Designing an antibody Fv against a bacilliredoxin

A cysteine on a surface loop marks this site, which also takes in the target's N-terminal segment and several arginines. The target is a bacterial bacilliredoxin of the BrxA/BrxB family, and the binder is an antibody Fv.

Target sequence: MYPTEMTDPIRDEVRAMGMTEATTPAAVTAAVSQPGATLVFVNSICGCAAGGARPGLAKALADSPKKPRVVTVFAGVDREATAAARGQFPEYPPSSPSAALLKDGEVVWFLHRHQIEGRRPEQIAQAFQQAFAAHC

Starting design: VH: QLQLQESGPGLVKPSETLTLTCTVSGGSVSSTYVTWVWIRQPPGKGLEWIGHIDDDGNTDYNPSLKSRVTVSVDTSKNQFSLKLNSVAATDTALYYCARSKYDKEDVKIDIWGQGTLVTVSS VL: QSALTQPASVSGSPGQSITISCTGTSSDIGVYNFVSWYQQHPGKAPELMIYKVSNRPSGVSDRFSGSKSGNTASLTISGLQAEDEADYYCSSVLSDAAWVFGGGTKLTVL

Here is the predicted structure of the unmutated complex.
């Protein structure tokens, strides 16, 4: 895994946003088995997660009247949990950061890294907000 | 022992796309706890980090190049690649591929290729 | 993303100790302990000399040492030898996993 000096502040950030960190395959399975809407956020140490995806998701969670539970897996850090999460949406190529919105265990929406990279947090927030309005 | 070798064109015209490939030998591009790195050095100048891709596919890029750069891995060829769009004279440099290792305590760039010179000229 | 600041050149005589500084900010050198130093002889690829501020890779002489105070890292070469004449670069890792290099220092051995 990456150095804990780099990853600990990022874990603090996602916990402060109200995300549940899944660090094991069992925790992933438990989170996605819940009824209703669950967003699986594939977290990353990279700049487009730090400057785009996390701020964008934070804004969407703050601004949306309807929103899912959020579980996050840390790509490159919690490798087994990340693999388990990606097993829930195998039709989508692996990428990080990324997000899958599941409703009652089925993928209803996906945001790939290429839809995050190069975008401003406000644009990314809008993508999340639209998905929340449509499926939550 | 792990070795890295850059390959690609030595001359590229302005506004075209530069593509470089790094061939990994004595090891696998799919190795865990590594990051595959591109760095360049303009003639007579210092080192500039371009970007990298880790073993989970996480990429990061220099903000000054981010809009034009892509780093990717081809596991079937045991290679990783740099794509730099819309090149200009200021992209003339010696280009290095490199490996970074990371663990719970450390991150360091410990292996470098020999470098390949790319000239951007009409 | 500005380069880390290094002196353009330093010089010393054989047997002396010299120090090369690398100054950044609280967002790079000051945020983590992932400072590295690279030696580059003319026409050659850079080679890792120091990582994590003060650690030497296997095969690097104990004449090379590193330290950090606040936003400034230092490379010290004791017992200066002719083969130490090279360019030296520092590097740091940023909070978003980016890398940044110093501008480089040319060491001349007189």
């Amino acid at each position: 895994m990456y150095p804990t000096e780099m990853t600990d502040p990022i874990r603090d950030e996602v916990r402060a946003m109200g995300m549940t960190e899944a660090t094991t395959p069992a925790a992933v399975t438990a989170a996605v088995s819940q009824p209703g809407a669950t967003l699986v956020f594939v977290n990353s140490i990279c700049g487009c997660a730090a400057g785009g995806a996390r701020p964008g998701l934070a804004k969407a969670l703050a601004d949306s009247p309807k929103k899912p539970r959020v579980v996050t897996v840390f790509a490159g850090v919690d490798r087994e949990a990340t693999a388990a999460a990606r097993g829930q949406f195998p039709e989508y190529p692996p990428s990080s950061p990324s997000a899958a919105l599941l409703k009652d265990g089925e993928v209803v929406w996906f945001l790939h890294r290429h839809q995050i990279e190069g975008r401003r947090p406000e644009q990314i927030a809008q993508a999340f907000q639209q998905a929340f309005a449509a499926h939550c | 022992q792990l070795q890295l070798q850059e390959s690609g064109p030595g001359l590229v015209k302005p506004s075209e796309t530069l593509t470089l490939t790094c061939t990994v030998s004595g090891g696998s591009v799919s190795s865990t706890y590594v990051t595959w790195v591109w760095i360049r050095q303009p003639p007579g100048k210092g080192l500039e980090w371009i970007g990298h891709i880790d073993d989970d596919g996480n990429t990061d890029y220099n903000p000054s190049l981010k809009s034009r750069v892509t780093v990717s891995v081809d596991t079937s060829k045991n290679q990783f690649s740099l794509k730099l769009n819309s090149v200009a004279a200021t992209d003339t440099a010696l280009y290095y591929c490199a490996r970074s290792k990371y663990d719970k305590e450390d991150v360091k760039i410990d292996i470098w290729g020999q470098g390949t010179l790319v000239t951007v000229s009409s | 993303q500005s380069a880390l600041t290094q002196p353009a050149s330093v010089s010393g005589s054989p047997g002396q100790s010299i120090t090369i500084s690398c100054t950044g900010t609280s967002s790079d050198i000051g945020v983590y302990n992932f400072v590295s130093w690279y030696q580059q002889h003319p026409g050659k690829a850079p080679e890792l000399m120091i990582y994590k501020v003060s650690n030497r890779p296997s095969g690097v002489s104990d004449r090379f040492s590193g330290s950090k105070s606040g936003n400034t890292a230092s490379l010290t070469i004791s017992g200066l030898q002719a083969e130490d004449e090279a360019d030296y670069y520092c590097s740091s890792v940023l909070s978003d996993a980016a890398w940044v290099f110093g501008g480089g220092t040319k060491l001349t051995v007189l």

Every structure and binding effect described here comes from computation, and none has been measured in an experiment. Residues are numbered sequentially along each chain, not by an antibody scheme. Each step makes one or more swaps in the working design, meaning the best design so far, and is judged against it.

Step 1. Problem: Light-chain V93, in CDR-L3, rests against target M6. What does the larger side chain of V93L do? Solution: The swap is predicted to impair binding, and the starting design stays. The model finds no reliable placement for this variant, so contacts cannot explain the result.

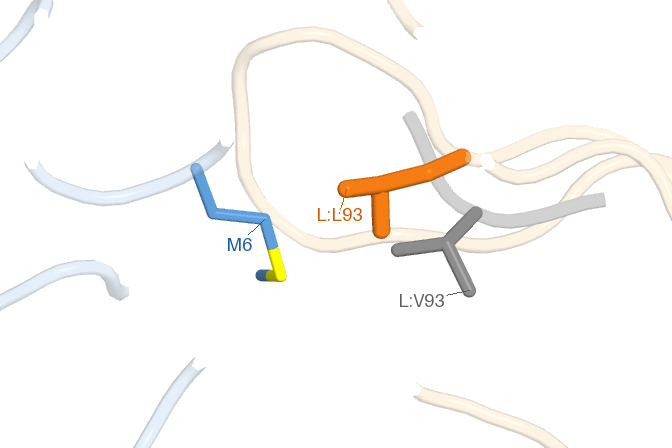
Light-chain V93L beside target M6, with the old side chain in gray, the new one in orange and the target in blue. Each close-up shows one of several predicted models, with close polar atoms joined by dashes; the text follows the consensus of the predictions, so the two can differ.

Step 2. Problem: Light-chain F34, in CDR-L1, lies against target P3, E5 and M6, while light-chain D96, in CDR-L3, only grazes target I45, C46, G47 and A50. How do F34Y and D96N fare together? Solution: The calculation strongly favors the pair, and both enter the working design. The tyrosine keeps the packing with P3 and M6 and hydrogen-bonds to E5. The asparagine settles against C46 and G47, although light-chain A97 loses its packing with I45. The added hydroxyl and the removed charge may each help, but their shares cannot be separated.

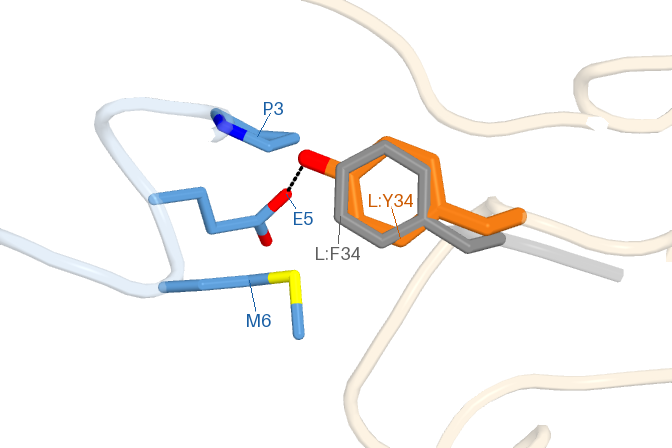
Light-chain F34Y with target P3, E5 and M6.

Step 3. Problem: In CDR-H2, heavy-chain D56 forms a salt bridge with target R86 and a hydrogen bond with target S96, while heavy-chain Y61 hardly reaches target E117. What follows from D56N with Y61W? Solution: By the model, this variant is far less likely to bind, and it is set aside. The asparagine hydrogen-bonds to target R79 instead, the tryptophan lies against E117, and light-chain N96 slips off target C46. Losing the salt bridge is a plausible cause, though the bulkier ring may contribute.

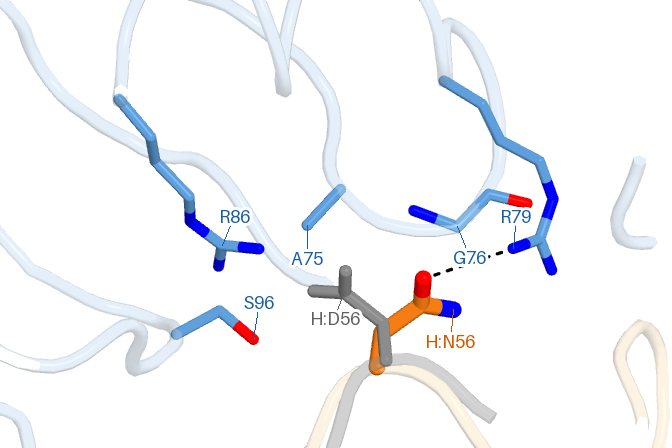
Heavy-chain D56N among target A75, G76, R79, R86 and S96.

Step 4. Problem: Light-chain N96 sits against target C46 and G47, and neighboring light-chain A97 just brushes target Y2, M6 and I45. What happens with N96D and A97M? Solution: The pair is predicted to be deleterious and is dropped. Methionine packs against Y2, M6 and I45, while aspartate keeps only G47. Heavy-chain D56 also trades its hydrogen bond to target S96 for one to the target G76 backbone. Restoring a charge by the cysteine loop may cost more than the added packing returns, but neither swap is tested alone.

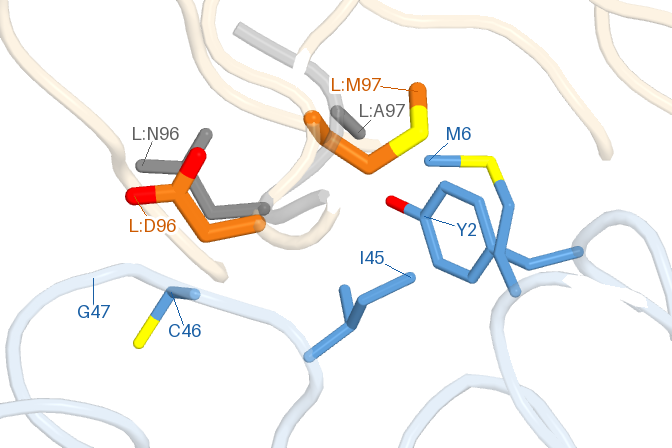
Light-chain A97M and N96D with target Y2, M6, I45, C46 and G47.

Step 5. Problem: Light-chain Y34 covers target P3 and M6 and hydrogen-bonds to target E5. What does Y34T, which carries a hydroxyl on a smaller frame, do? Solution: It is predicted to impair binding greatly, so tyrosine stays. Threonine makes only faint contact with E5. Among other shifts, the light-chain N33 backbone gains a hydrogen bond to E5, and heavy-chain Y102 loses its bond to target R79. The ring probably supplies both packing surface and the reach that the hydroxyl needs.

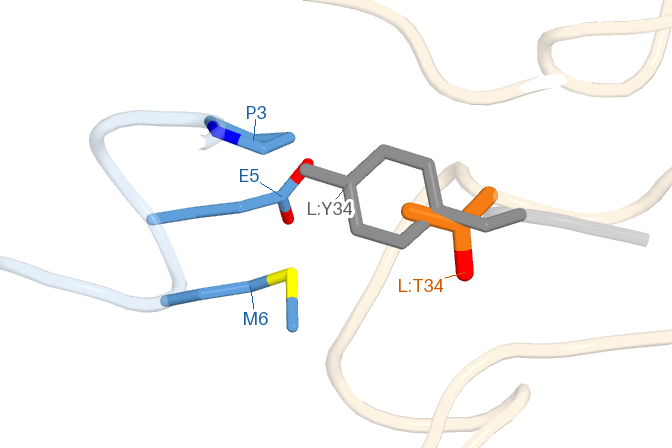
Light-chain Y34T with target P3, E5 and M6.

Step 6. Problem: Heavy-chain D60, in CDR-H2, touches target C46 and hydrogen-bonds to the target G47 backbone. Heavy-chain D103, in CDR-H3, skims target M1, Y2 and P3. How do D60K and D103Y fare? Solution: The calculation strongly disfavors them, and neither is kept. The modelled complex is too uncertain to yield contacts. Lysine cannot accept a hydrogen bond from a backbone amide as aspartate can, which may matter, but the tyrosine could also be responsible.

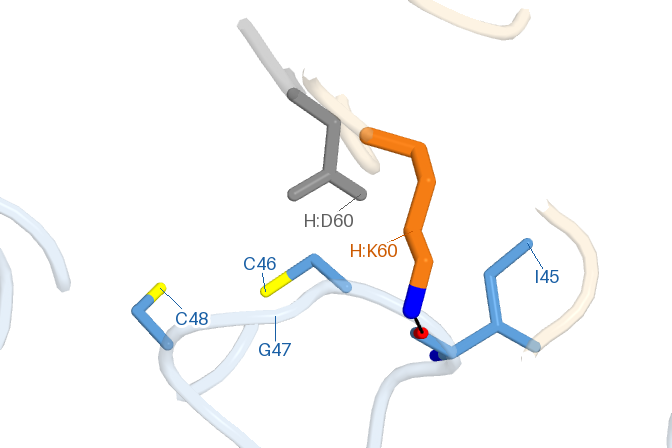
Heavy-chain D60K beside target I45, C46, G47 and C48.

Step 7. Problem: Heavy-chain D103 lies at the fringe of target M1, Y2 and P3, while light-chain Y34 engages target P3, E5 and M6. What comes of D103M with Y34V? Solution: The combination is predicted to be highly deleterious and is discarded. Both new side chains only graze the target. Heavy-chain E105 picks up target P3 and T4, but heavy-chain K104 lets go of M1 and heavy-chain Y102 loses its bond to target R79. Step 5 suggests that losing the ring could be enough, though this step cannot assign the blame.

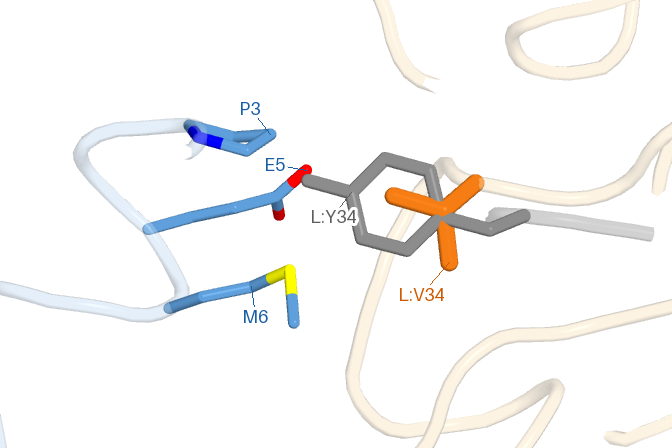
Light-chain Y34V with target P3, E5 and M6.

Step 8. Problem: Heavy-chain K104, in CDR-H3, leans on target M1 and makes backbone hydrogen bonds with target M1 and T4. What does K104F do? Solution: Binding becomes much less likely, by the model, and lysine is retained. No dependable pose emerges, so it is only a guess that a rigid ring disturbs the loop's pairing with the target's N-terminus.

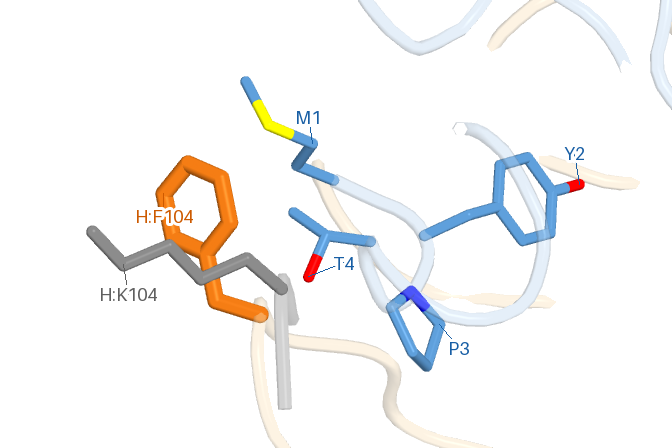
Heavy-chain K104F with target M1, Y2, P3 and T4.

Step 9. Problem: Heavy-chain Y102, also in CDR-H3, packs against target M1 and Y2 and hydrogen-bonds to target R79. What is the effect of Y102W? Solution: The swap is predicted to improve binding and joins the working design. Tryptophan spreads across target Y2, P3 and M6, and its backbone pairs with that of M1. The R79 bond goes, as do heavy-chain K104's packing with M1 and its backbone pairing with target T4. Broader coverage of this largely nonpolar patch seems to outweigh those losses.

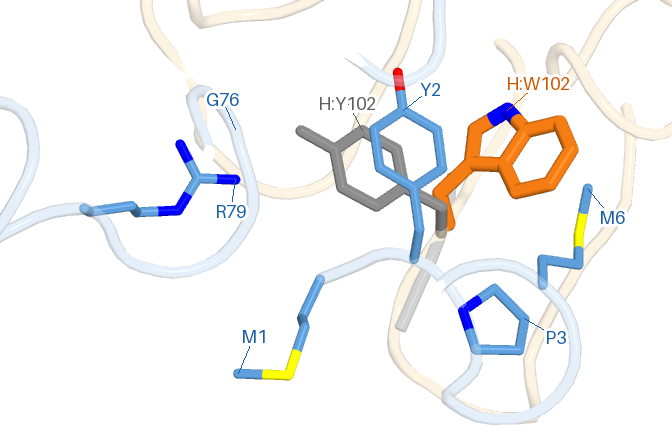
Heavy-chain Y102W among target M1, Y2, P3, M6, G76 and R79.

Step 10. Problem: Light-chain V93 still touches target M6, now alongside heavy-chain W102. How does V93L fare in this setting? Solution: It is disfavored by the calculation, and valine remains. Leucine contacts M6, but heavy-chain W102 no longer does. The larger side chain may compete with its neighbor for the same surface.

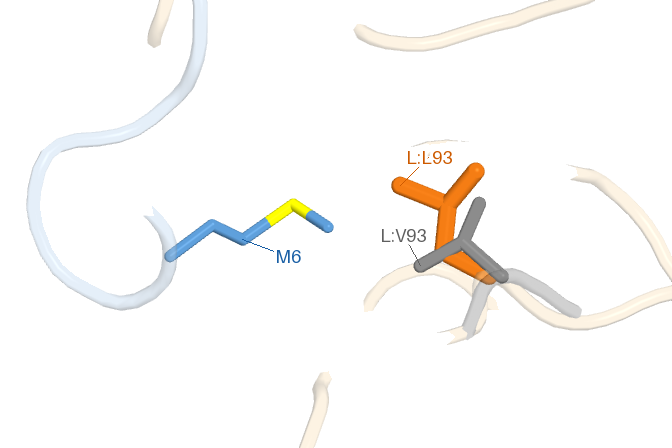
Light-chain V93L next to target M6.

Step 11. Problem: Heavy-chain T59, in CDR-H2, hydrogen-bonds to target R113 through both backbone and side chain. What does T59E do? Solution: The model makes this variant more likely to bind, and it becomes the working design. Glutamate keeps the backbone bond, lies along R113 and forms a salt bridge with it, though it also approaches the like charge of target E117. Heavy-chain D56 gains hydrogen bonds with target G76, R86 and S96, while heavy-chain N58 loses one to S96. The gain may owe as much to a longer side chain packing against the arginine as to charge.

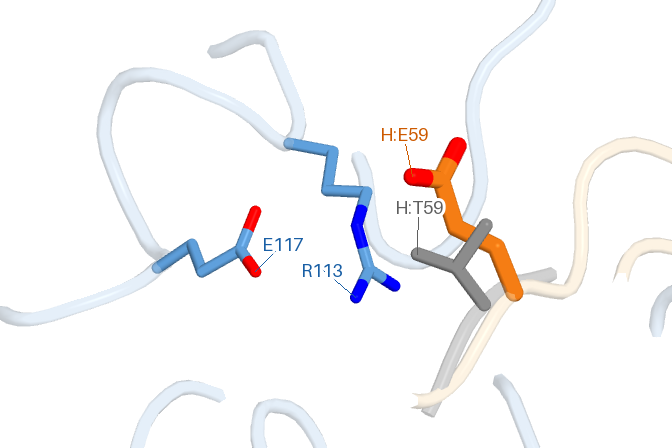
Heavy-chain T59E with target R113 and E117.

Step 12. Problem: Light-chain Y34 now rests on target P3 and E5, still hydrogen-bonded to the latter. What does Y34T do with the updated heavy chain? Solution: The prediction is strongly deleterious, and the working design is unchanged. Threonine scarcely meets target P3, E5 or M6. No other contacts are lost this time, which suggests that the tyrosine's own interactions are what matter.

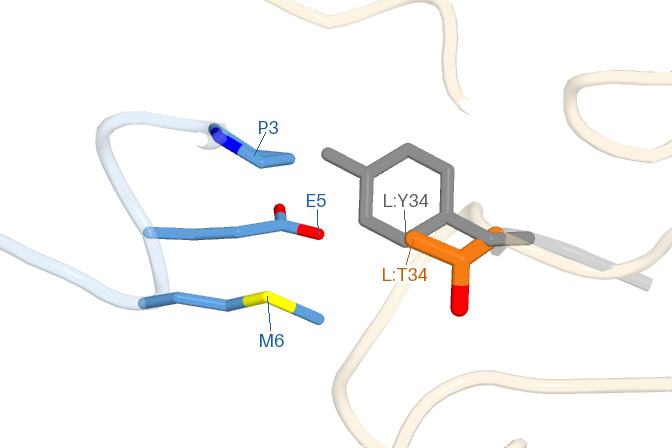
Light-chain Y34T near target P3, E5 and M6.

Step 13. Problem: Heavy-chain D60 contacts target C46 and hydrogen-bonds to the target G47 backbone. What happens with D60L, similar in shape but nonpolar? Solution: Predicted binding is severely impaired, so aspartate stays. Leucine still meets C46 but makes no hydrogen bond, and light-chain N96 loses its packing with C46. The loop's backbone appears to need a polar partner, which shape alone cannot replace.

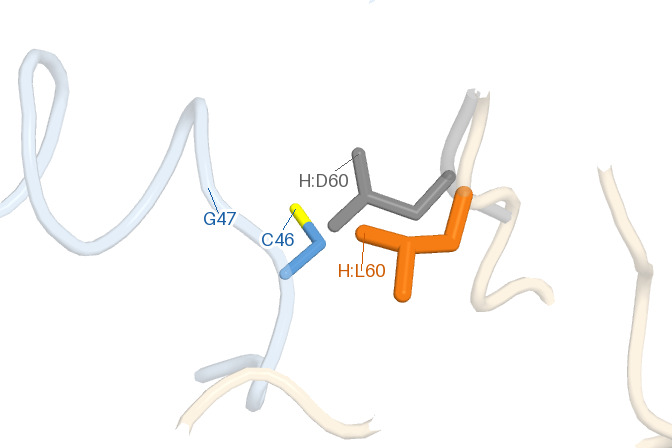
Heavy-chain D60L with target C46 and G47.

Step 14. Problem: Heavy-chain D56 nestles against target A75 and G76, hydrogen-bonds with target G76, R86 and S96, and forms a salt bridge with R86. What follows from D56H? Solution: The swap is heavily disfavored by the calculation and is not kept. Histidine loses all those contacts and hydrogen-bonds to target E117, suggesting a shifted pose. Heavy-chain N58 also leaves A75, and heavy-chain W102 loses its backbone bond to target M1. Together with step 3, this points to a need for a compact, negatively charged side chain.

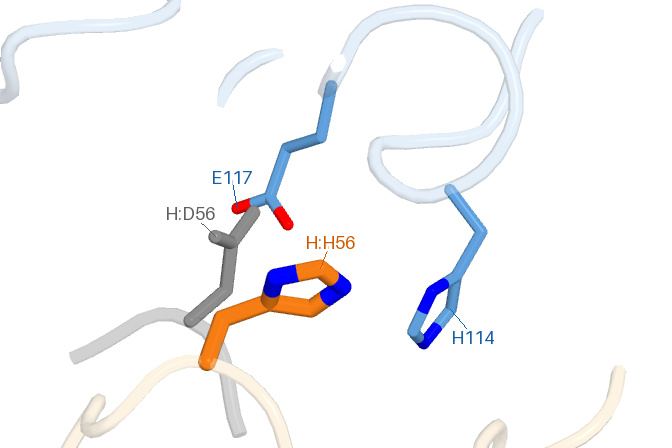
Heavy-chain D56H with target H114 and E117, the old binder laid onto the new pose.

Step 15. Problem: Heavy-chain E59 holds target R113 by packing, a backbone hydrogen bond and a salt bridge, while sitting near target E117. What does the uncharged E59M do? Solution: It is predicted to be about neutral, and glutamate stays. Methionine keeps the packing and the backbone bond, giving up both the attraction to R113 and the repulsion from E117. Those effects may roughly cancel, leaving length as the useful shared feature.

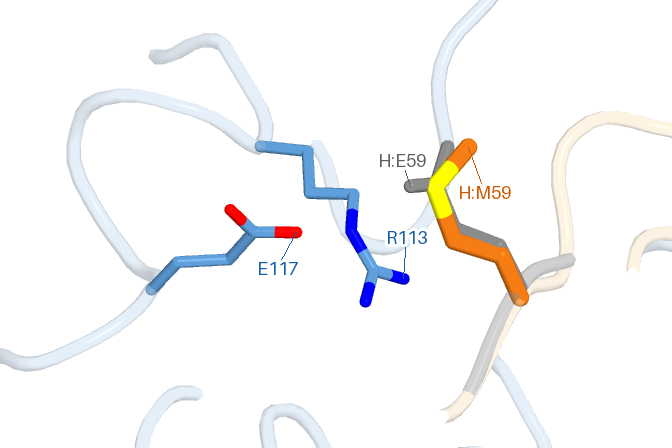
Heavy-chain E59M with target R113 and E117.

Step 16. Problem: Heavy-chain T35, in CDR-H1, only brushes target Y2, while heavy-chain D60 engages target C46 and G47. How do T35L and D60T fare? Solution: By the model, the variant is less likely to bind, and both swaps are dropped. Leucine packs against Y2, but threonine loses the G47 bond and hardly reaches C46. Hydrogen bonds around target S96 rearrange, heavy-chain Y33 leaves target R79, and light-chain N96 leaves C46. A looser hold on the cysteine loop would agree with step 13, although the leucine's part is unknown.

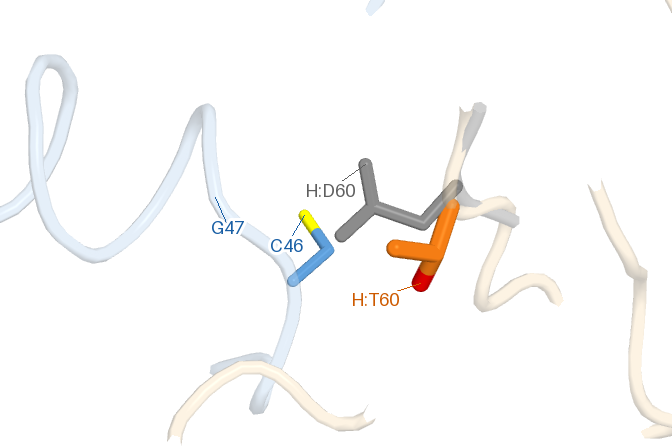
Heavy-chain D60T with target C46 and G47.

Step 17. Problem: Heavy-chain N58, in CDR-H2, hydrogen-bonds to target S44 and to the backbone of target A75, against which it also packs. What does N58S do? Solution: It is predicted to impair binding, so asparagine is retained. Serine keeps the S44 bond but loses A75, probably because it is too short to bridge the two target loops.

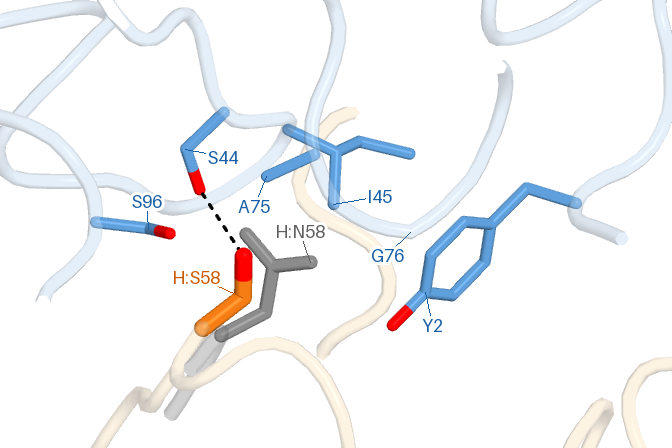
Heavy-chain N58S among target Y2, S44, I45, A75, G76 and S96.

The best design overall is the one from step 11, carrying light-chain F34Y and D96N with heavy-chain Y102W and T59E. By the model, it is far more likely to bind than the starting design, and its interface is predicted with confidence.

Final design: VH: QLQLQESGPGLVKPSETLTLTCTVSGGSVSSTYVTWVWIRQPPGKGLEWIGHIDDDGNEDYNPSLKSRVTVSVDTSKNQFSLKLNSVAATDTALYYCARSKWDKEDVKIDIWGQGTLVTVSS VL: QSALTQPASVSGSPGQSITISCTGTSSDIGVYNYVSWYQQHPGKAPELMIYKVSNRPSGVSDRFSGSKSGNTASLTISGLQAEDEADYYCSSVLSNAAWVFGGGTKLTVL

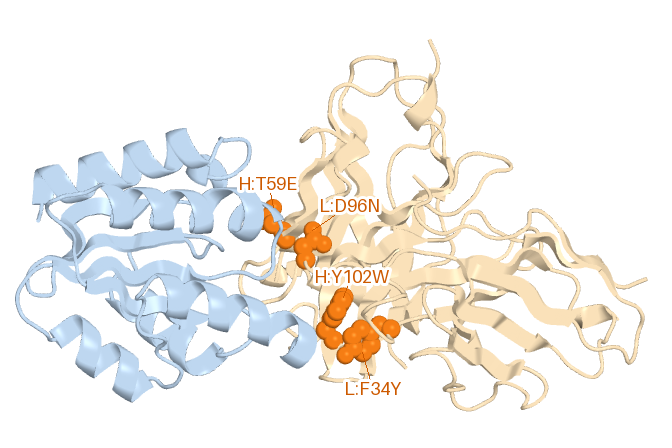
The whole final complex, with the target in pale blue, the binder in pale orange and the side chains that differ from the start as orange spheres.

What does this target want from a binder? Along its N-terminal segment, from M1 to M6, the predictions favor large aromatic side chains: tryptophan at heavy-chain 102 to cover the nonpolar patch, and tyrosine at light-chain 34 to pack and to reach target E5. Beside them, they prefer valine to leucine at light-chain 93 and lysine to phenylalanine at heavy-chain 104.

Across the rest of the site, the predictions favor a polar, acidic CDR-H2. Heavy-chain D56 pairs with target R86, heavy-chain N58 bridges target S44 and A75, and heavy-chain D60 bonds to the backbone next to target C46. Heavy-chain 59 suits a long side chain against target R113, with glutamate and methionine about equal. Neutral asparagine at light-chain 96 appears to suit the cysteine loop, though that evidence comes only from paired swaps.

The predictions argue against shrinking light-chain Y34 or heavy-chain N58, and against replacing either heavy-chain D56 or D60. In the variants modelled, extra packing elsewhere does not make up for losing one of these anchors.